The surface this binder covers is largely helical, with exposed leucines and alanines, a nearby loop and several charged side chains. It belongs to an HAD-IA family hydrolase from Actinomycetes, and the binder is a 115-residue nanobody.

Target sequence: MTGAAPDLRVTGVSPEAVVFDCDGVLVDSEPLSNAIFAQVITEEGLLTTFEDSVRLYLGRSNAESAAQIEAALGRPLRTDLIGEYERRAAAAFCKELTAVPGVRELLDELAAAGTPRCVASSGTPEEIALRLEITRLGHYFGDHVYSASMVPRGKPEPELFLHAAAQLGVDPAQCVLIEDSRYGVRGGKAAGMTVIGMAALVSAEDLRAAGADHVVDEMPQVRKLLGL

Starting nanobody: QVQLQESGGGLVQAGGSLRLSCAVSGITVSDYDVYWYRQAPGKQRELVAIIETDGFTNYADSAKGRFTISRDNTKNTVYLQMDNLKPEDTAVYYCNAFRGRKSYWGQGTQVTVSS

This is the structural model for those sequences.
């Protein structure tokens, strides 16, 4: 195994499609989401800092996170934890959510090039739709928005990404996935995709350790890797 | 039957060290994410350290640089090495093995750090 993935432009292979995570890649939601999630989990009885939320839940679906929280508590949830998180998050997003800097420019360039693209997210269809509506990114994707709720198992299992590639009609080996979570990176590699990790709340070191082929911290670097 | 047994706790002076063990039977420990949690009297349970199935480790901020989680697959055991202990580390320490929706807990081992 080589120590680094080849440059897509140098190999003569360009991506046939680009698969985008939503949170932390398209929309700058993760600071707000993790602060709120940590708060509601602590209110349920499991002391959880912002950093704990990032370590444990970033990149996972709410359903999977709830199961993990119950396991950590040793009992069923006593509150509507997910519902309360969703209510607080929606209110915060309506006030503060913005697109990740540079992502609109990347999407414009992909659209101009005719490169197929989709969203593959651990969020529910409703959560993804709200985020895309607030940031006005939905028109780049049309119906190509895929949720962990559409597959038996979410990240880090490859099923979401394999589903996305199948819906786009492309070989996963010809897809580039852009992700900001360890679980998403692992899932994308398990699906056979080239993965670009966006280092923000999760460190570049952790994204590389999860298997990311390239790690960057801003969108112009992604555009460069894609030959745009 | 799955069983997790913590050991290695005790009384130690501030600045000292302890090594906790979580001996596991009934499952292969490397197939599970394993967590150390702690809970002091009157406090909420809190994360200390994680070792995931692929060997990835991470630590709560209070533990970083002082605690080390490790796994010995031949002994089916996970360890927490705790160095430079402080009175605020006093708690019952629990190990938890989690995969999918399956969760197994140990009974806990008491760590008491005197000033």
């Amino acid at each position: 195994m080589t120590g680094a993935a080849p440059d897509l432009r140098v190999t003569g292979v360009s991506p046939e499609a680009v698969v985008f995570d939503c949170d932390g890649v398209l929309v700058d939601s993760e600071p707000l989401s993790n602060a709120i999630f940590a708060q509601v989990i602590t209110e349920e009885g499991l002391l959880t800092t912002f950093e704990d939320s990032v370590r444990l839940y970033l990149g996972r679906s709410n359903a999977e996170s709830a199961a993990q929280i119950e396991a950590a508590l040793g009992r069923p949830l006593r509150t509507d934890l997910i519902g309360e998180y969703e209510r607080r998050a929606a209110a915060a997003f309506c006030k503060e959510l913005t697109a990740v800097p540079g992502v609109r420019e990347l999407l414009d360039e992909l659209a101009a090039a005719g490169t197929p693209r989709c969203v593959a997210s651990s969020g529910t269809p409703e959560e993804i739709a709200l985020r895309l509506e607030i940031t006005r990114l939905g028109h780049y994707f049309g119906d190509h928005v895929y949720s962990a709720s559409m597959v038996p198992r979410g990240k880090p299992e490859p099923e979401l990404f394999l589903h996305a590639a199948a819906q786009l009609g492309v070989d996963p080996a010809q897809c580039v996935l852009i992700e900001d979570s360890r679980y998403g990176v692992r899932g994308g590699k398990a699906a056979g995709m080239t993965v670009i990790g966006m280092a923000a709340l999760v460190s570049a070191e952790d994204l590389r350790a999860a298997g990311a082929d390239h790690v960057v911290d801003e969108m112009p670097q992604v555009r460069k890797l894609l030959g745009l | 039957q799955v069983q997790l047994q913590e050991s290695g706790g005790g009384l130690v002076q501030a600045g000292g060290s302890l090594r906790l063990s979580c001996a596991v039977s009934g499952i292969t420990v490397s197939d599970y994410d394993v967590y150390w949690y702690r809970q002091a009297p009157g406090k909420q349970r809190e994360l200390v350290a994680i070792i995931e199935t692929d060997g990835f480790t991470n630590y709560a901020d209070s533990a970083k640089g002082r605690f080390t989680i490790s796994r010995d697959n031949t002994k089916n055991t996970v360890y927490l090495q705790m160095d430079n202990l402080k009175p605020e580390d006093t708690a019952v320490y629990y190990c938890n093995a989690f995969r999918g929706r399956k969760s197994y807990w140990g009974q806990g081992t008491q760590v008491t750090v005197s000033s």

Numbering runs sequentially along each chain and follows no antibody scheme. Every structure and outcome here is a computed view of the interface, and none is a laboratory measurement. Each trial makes substitutions in the incumbent, the best nanobody so far.

Problem 1. Does Arg101Gly confer improved recognition of the target?

Solution. No, predicted recognition worsens. Arg101, in CDR3, only grazes target Ala67, yet with glycine the nanobody has no reliable placement. So faint a contact does not explain the loss. The starting design stays.

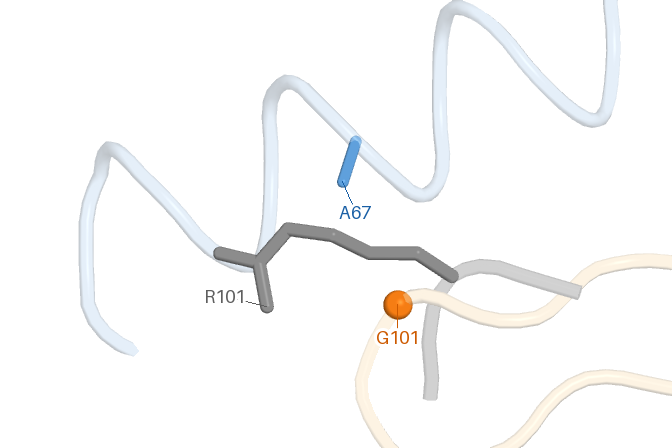
Arg101Gly near target Ala67, with the old side chain in gray, the new residue in orange and the target in blue. The close-ups each come from a single predicted structure, whose polar contacts are dashed; the text counts only contacts that most of the models share.

Problem 2. If we swap in Arg101Trp, does the binder hold onto the target any differently?

Solution. Yes, its modelled hold weakens. The light touch on target Ala67 again gives way to an uncertain pose. Since both a tiny and a bulky replacement fare worse, arginine's charge or flexible length may matter. The incumbent stands.

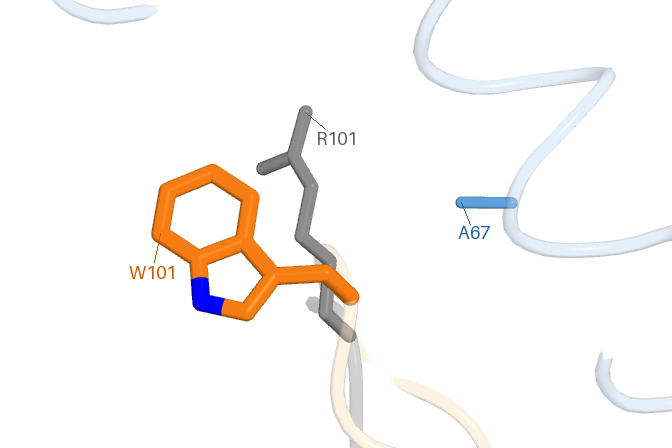
Arg101Trp beside target Ala67.

Problem 3. True or false: Glu52Ser+Phe98Leu binds less tightly than the incumbent.

Solution. True, it is predicted to bind far less tightly and is dropped. In CDR2, Glu52 forms salt bridges with target Arg182 and Arg186 and a hydrogen bond to Tyr183. In CDR3, Phe98 lies against target Ala67, Gln68 and Ala71. The variant cannot be placed with confidence, and this trial alone cannot apportion the blame.

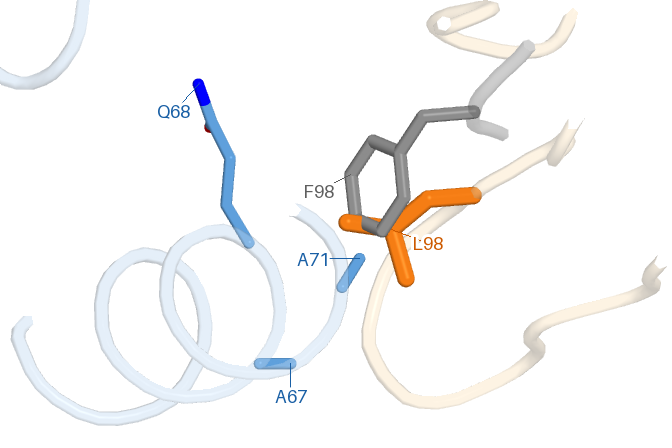
Phe98Leu with target Ala67, Gln68 and Ala71.

Problem 4. Describe how Ser103Tyr binds compared with the incumbent.

Solution. It is expected to bind about as well. Serine and tyrosine at this CDR3 position both rest on target Ala71, so the ring seems to fit without finding a new partner. Ser103 stays.

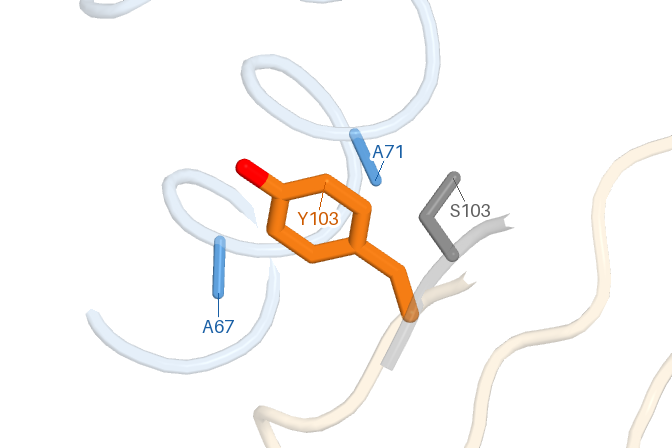
Ser103Tyr with target Ala67 and Ala71.

Problem 5. Does Asn58Asp weaken binding?

Solution. No, it greatly strengthens predicted binding. Asn58, in CDR2, leans on target Arg55 and hydrogen-bonds to it. Aspartate, nearly the same shape, keeps the packing and makes a salt bridge with that arginine. The attraction apparently outweighs having the like-charged target Asp206 nearby. Asn58Asp is carried forward.

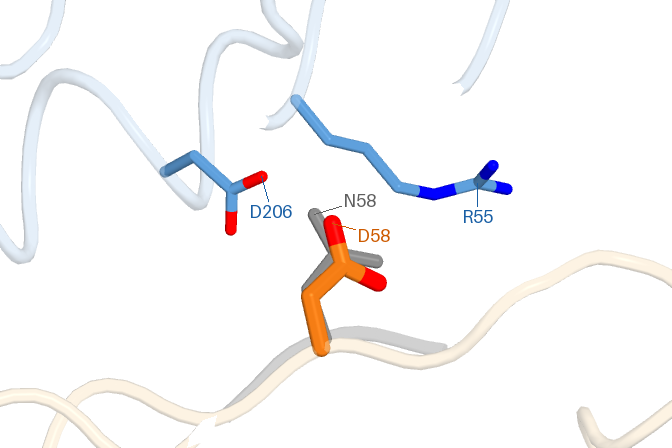
Asn58Asp with target Arg55 and Asp206.

Problem 6. Does Phe56Ile improve recognition of the target?

Solution. No, computed recognition worsens sharply. The CDR2 ring of Phe56 lies against target Arg182 and Asp206, whereas isoleucine meets Ala209 and Ala210 instead. Binder Glu52 also loses its hydrogen bond to target Tyr183, and binder Tyr37 its contact with target Leu46. A flat ring probably suits the arginine's surface better than a branched chain does. Phe56 is retained.

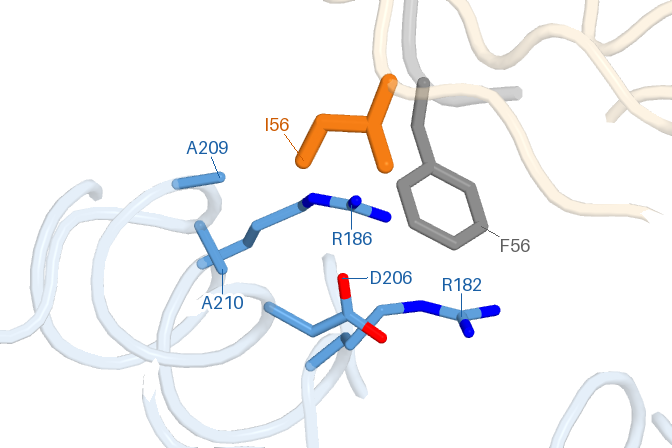
Phe56Ile among target Arg182, Arg186, Asp206, Ala209 and Ala210.

Problem 7. With Ile50Val+Asp54Asn swapped in, does the binder hold on any differently?

Solution. Yes, its predicted hold is far weaker. Both positions are in CDR2. Ile50 reaches target Leu56, while the shorter valine finds no lasting partner. Asn54 still lies against target Arg186 but lacks aspartate's salt bridge to it. Either loss could be responsible, and neither substitution is kept.

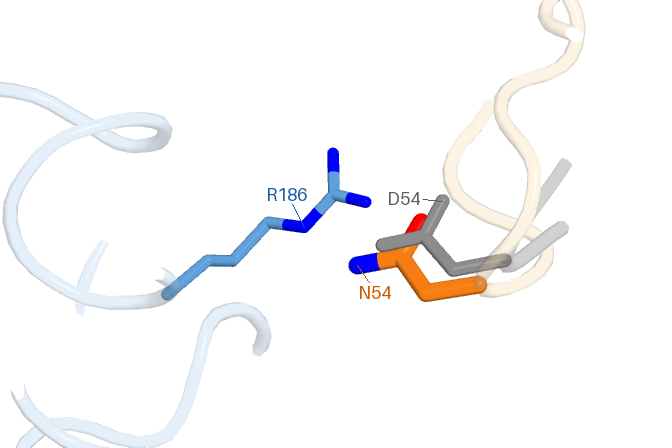
Asp54Asn beside target Arg186.

Problem 8. True or false: Thr53Asp+Gly100Asp binds less tightly than the incumbent.

Solution. False; it is modelled to bind more tightly. Thr53, in CDR2, hardly reaches target Arg186, but Asp53 forms a salt bridge with it. Gly100, in CDR3, has no consistent partner, whereas Asp100 pairs with target Arg153, though close to the like-charged Glu157. Binder Asp54 also gains a salt bridge to target Arg182. Better charge matching is the likely cause, but neither substitution can be credited alone. Both join the incumbent.

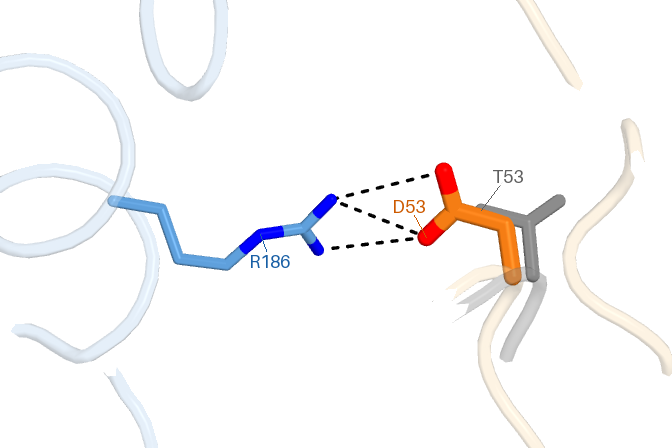
Thr53Asp beside target Arg186.

Problem 9. Describe how Phe98Leu alone binds compared with the incumbent.

Solution. Its predicted binding is much the same, so Phe98 stays. Leucine keeps the contact with target Gln68 and gives up Ala67 and Ala71, while binder Arg101 settles against target Ala67, perhaps compensating. This points to Glu52Ser as the likelier source of harm in trial 3, although the incumbent has changed since then.

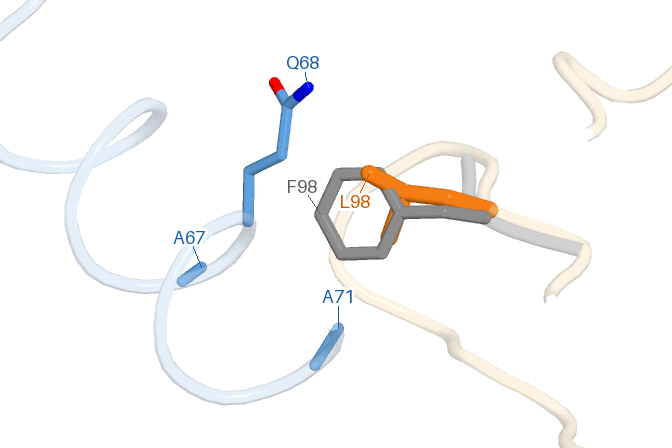
Phe98Leu alongside target Ala67, Gln68 and Ala71.

Problem 10. Does Phe56Asp weaken binding?

Solution. Yes, predicted binding falls steeply, and the incumbent stands. With the ring gone from target Arg182 and Asp206, no dependable pose emerges. An acid might seem a good partner for the arginine, but it offers little packing surface and may be repelled by Asp206.

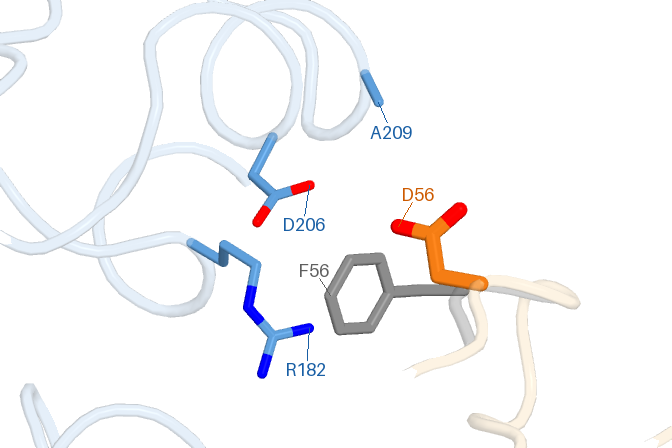
Phe56Asp with target Arg182, Asp206 and Ala209.

Problem 11. Does Phe56Trp+Phe98Thr confer improved recognition?

Solution. No, modelled recognition is far worse, and the pair is discarded. Trp56 preserves the packing against target Arg182 and Asp206 and adds a hydrogen bond to the latter. Thr98, however, keeps none of phenylalanine's contacts with target Ala67, Gln68 and Ala71.

Elsewhere, binder Asp54 stops packing against target Arg186, and binder Arg99 loses a salt bridge to target Glu157. Binder Arg101 does gain target Ala67, and binder Asp58 is no longer near target Asp206. The vacancy at position 98 or the extra bulk at 56 could each account for the result.

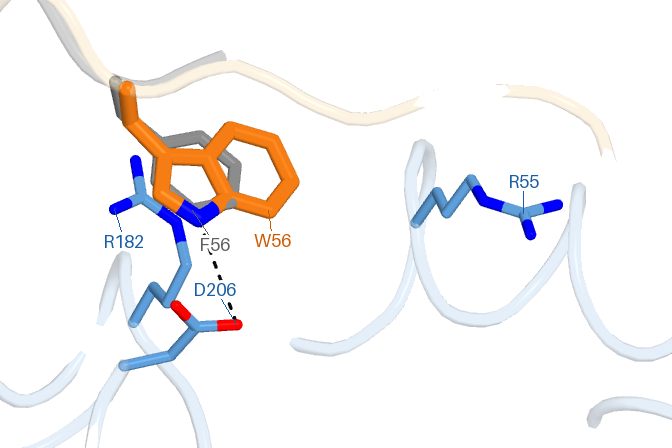
Phe56Trp with target Arg55, Arg182 and Asp206.

Problem 12. If we swap in Phe56Gly+Asp58Ser, does the binder's hold change?

Solution. Yes, it is predicted to loosen greatly. Glycine removes the ring that covers target Arg182 and Asp206, and serine removes the charge that pairs with target Arg55. The nanobody's position becomes uncertain, plausibly through both losses. The incumbent is unchanged.

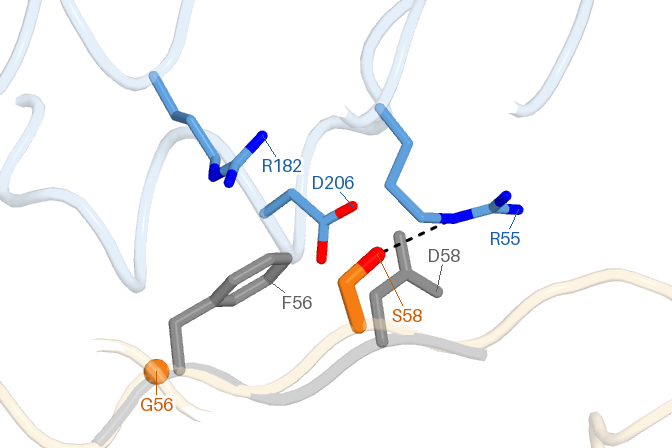
Phe56Gly+Asp58Ser with target Arg55, Arg182 and Asp206.

Problem 13. True or false: Ser103Gly binds less tightly than the incumbent.

Solution. False; computed binding is tighter, and Ser103Gly is carried forward. Serine rests on target Ala71, which glycine only brushes. In the binder framework, Arg45 gains a hydrogen bond to the backbone of target Leu73, and Leu47 reaches target Asp52. Binder Phe98 trades target Ala71 for Glu64, while binder Trp105 loses its hydrogen bond to the backbone of target Ala71 and its contact with Ala72.

Because tyrosine is tolerated here in trial 4, simple crowding is an unlikely explanation. Glycine's backbone freedom may instead let the nanobody seat itself a little differently.

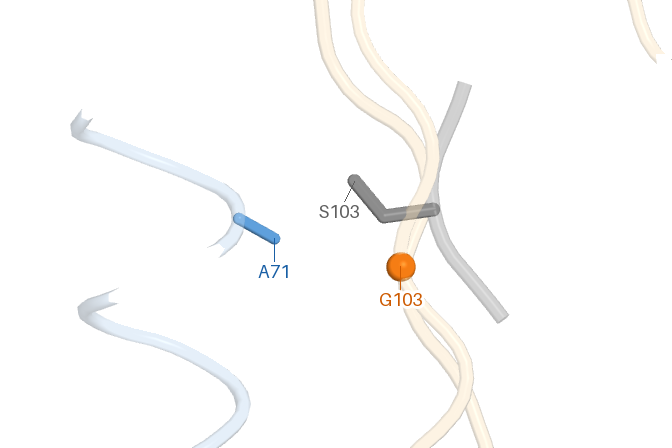
Ser103Gly beside target Ala71.

Problem 14. Describe how Phe56Tyr+Phe98Asn binds compared with the incumbent.

Solution. It is expected to bind far more weakly and is not kept. In the incumbent, Phe56 covers target Arg182 and Asp206, and Phe98 spans target Glu64, Ala67 and Gln68. The variant has no trustworthy pose. Small, polar asparagine may fill the helix surface poorly, but harm from tyrosine's hydroxyl cannot be excluded.

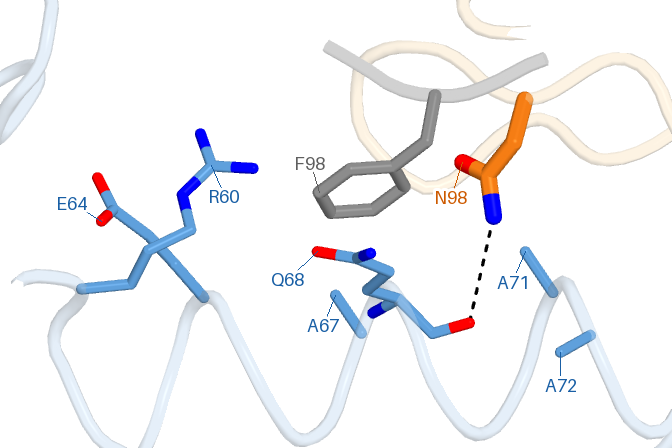
Phe98Asn with target residues including Glu64, Ala67, Gln68 and Ala71.

Problem 15. Does Asp54Glu weaken binding?

Solution. No, predicted binding looks about the same. Glutamate keeps aspartate's packing and salt bridge with target Arg186, though not the bridge to Arg182, and binder Glu52 loses its hydrogen bond to target Tyr183. An acid of either length seems adequate here. Asp54 stays.

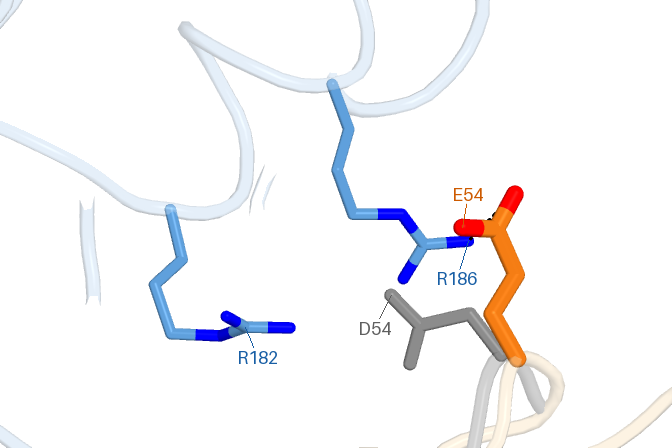
Asp54Glu with target Arg182 and Arg186.

The best design overall is Thr53Asp+Asn58Asp+Gly100Asp+Ser103Gly. It is predicted to bind far better than the starting nanobody, with a confidently modelled interface.

Final sequence: QVQLQESGGGLVQAGGSLRLSCAVSGITVSDYDVYWYRQAPGKQRELVAIIEDDGFTDYADSAKGRFTISRDNTKNTVYLQMDNLKPEDTAVYYCNAFRDRKGYWGQGTQVTVSS

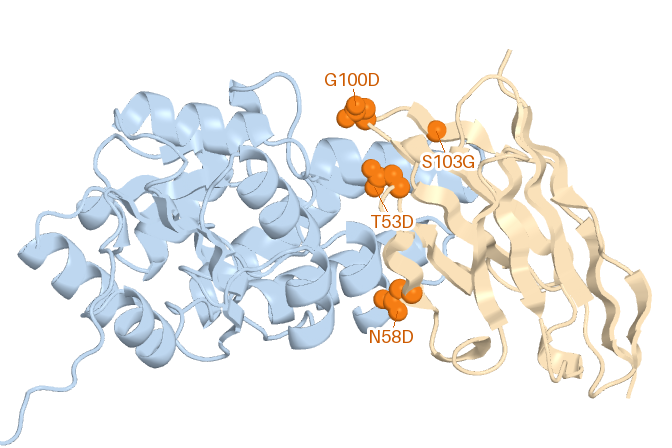
The final complex, with the target in pale blue, the binder in pale orange and the side chains that differ from the start as orange spheres.

Against this target, the predictions favor an acidic CDR2 facing the exposed arginines. The clearest case is binder Asp58 paired with target Arg55. Binder Glu52, Asp53 and an acid at 54 gather around target Arg182 and Arg186, although their charges are varied only in paired substitutions. Binder Asp100 arrives with Asp53 and ends up merely resting against target Arg153, so its own value is uncertain.

The predictions also favor phenylalanine at binder position 56, a sizeable hydrophobic residue such as phenylalanine or leucine at 98, arginine at 101 and glycine at 103. Binder Tyr37, Gln44, Arg45, Leu47 and Trp105 supply framework packing and hydrogen bonds that no trial tests directly. They disfavor isoleucine or aspartate at 56, glycine or tryptophan at 101, and combinations that neutralize a CDR2 acid, shorten Ile50 or put a small polar residue at 98.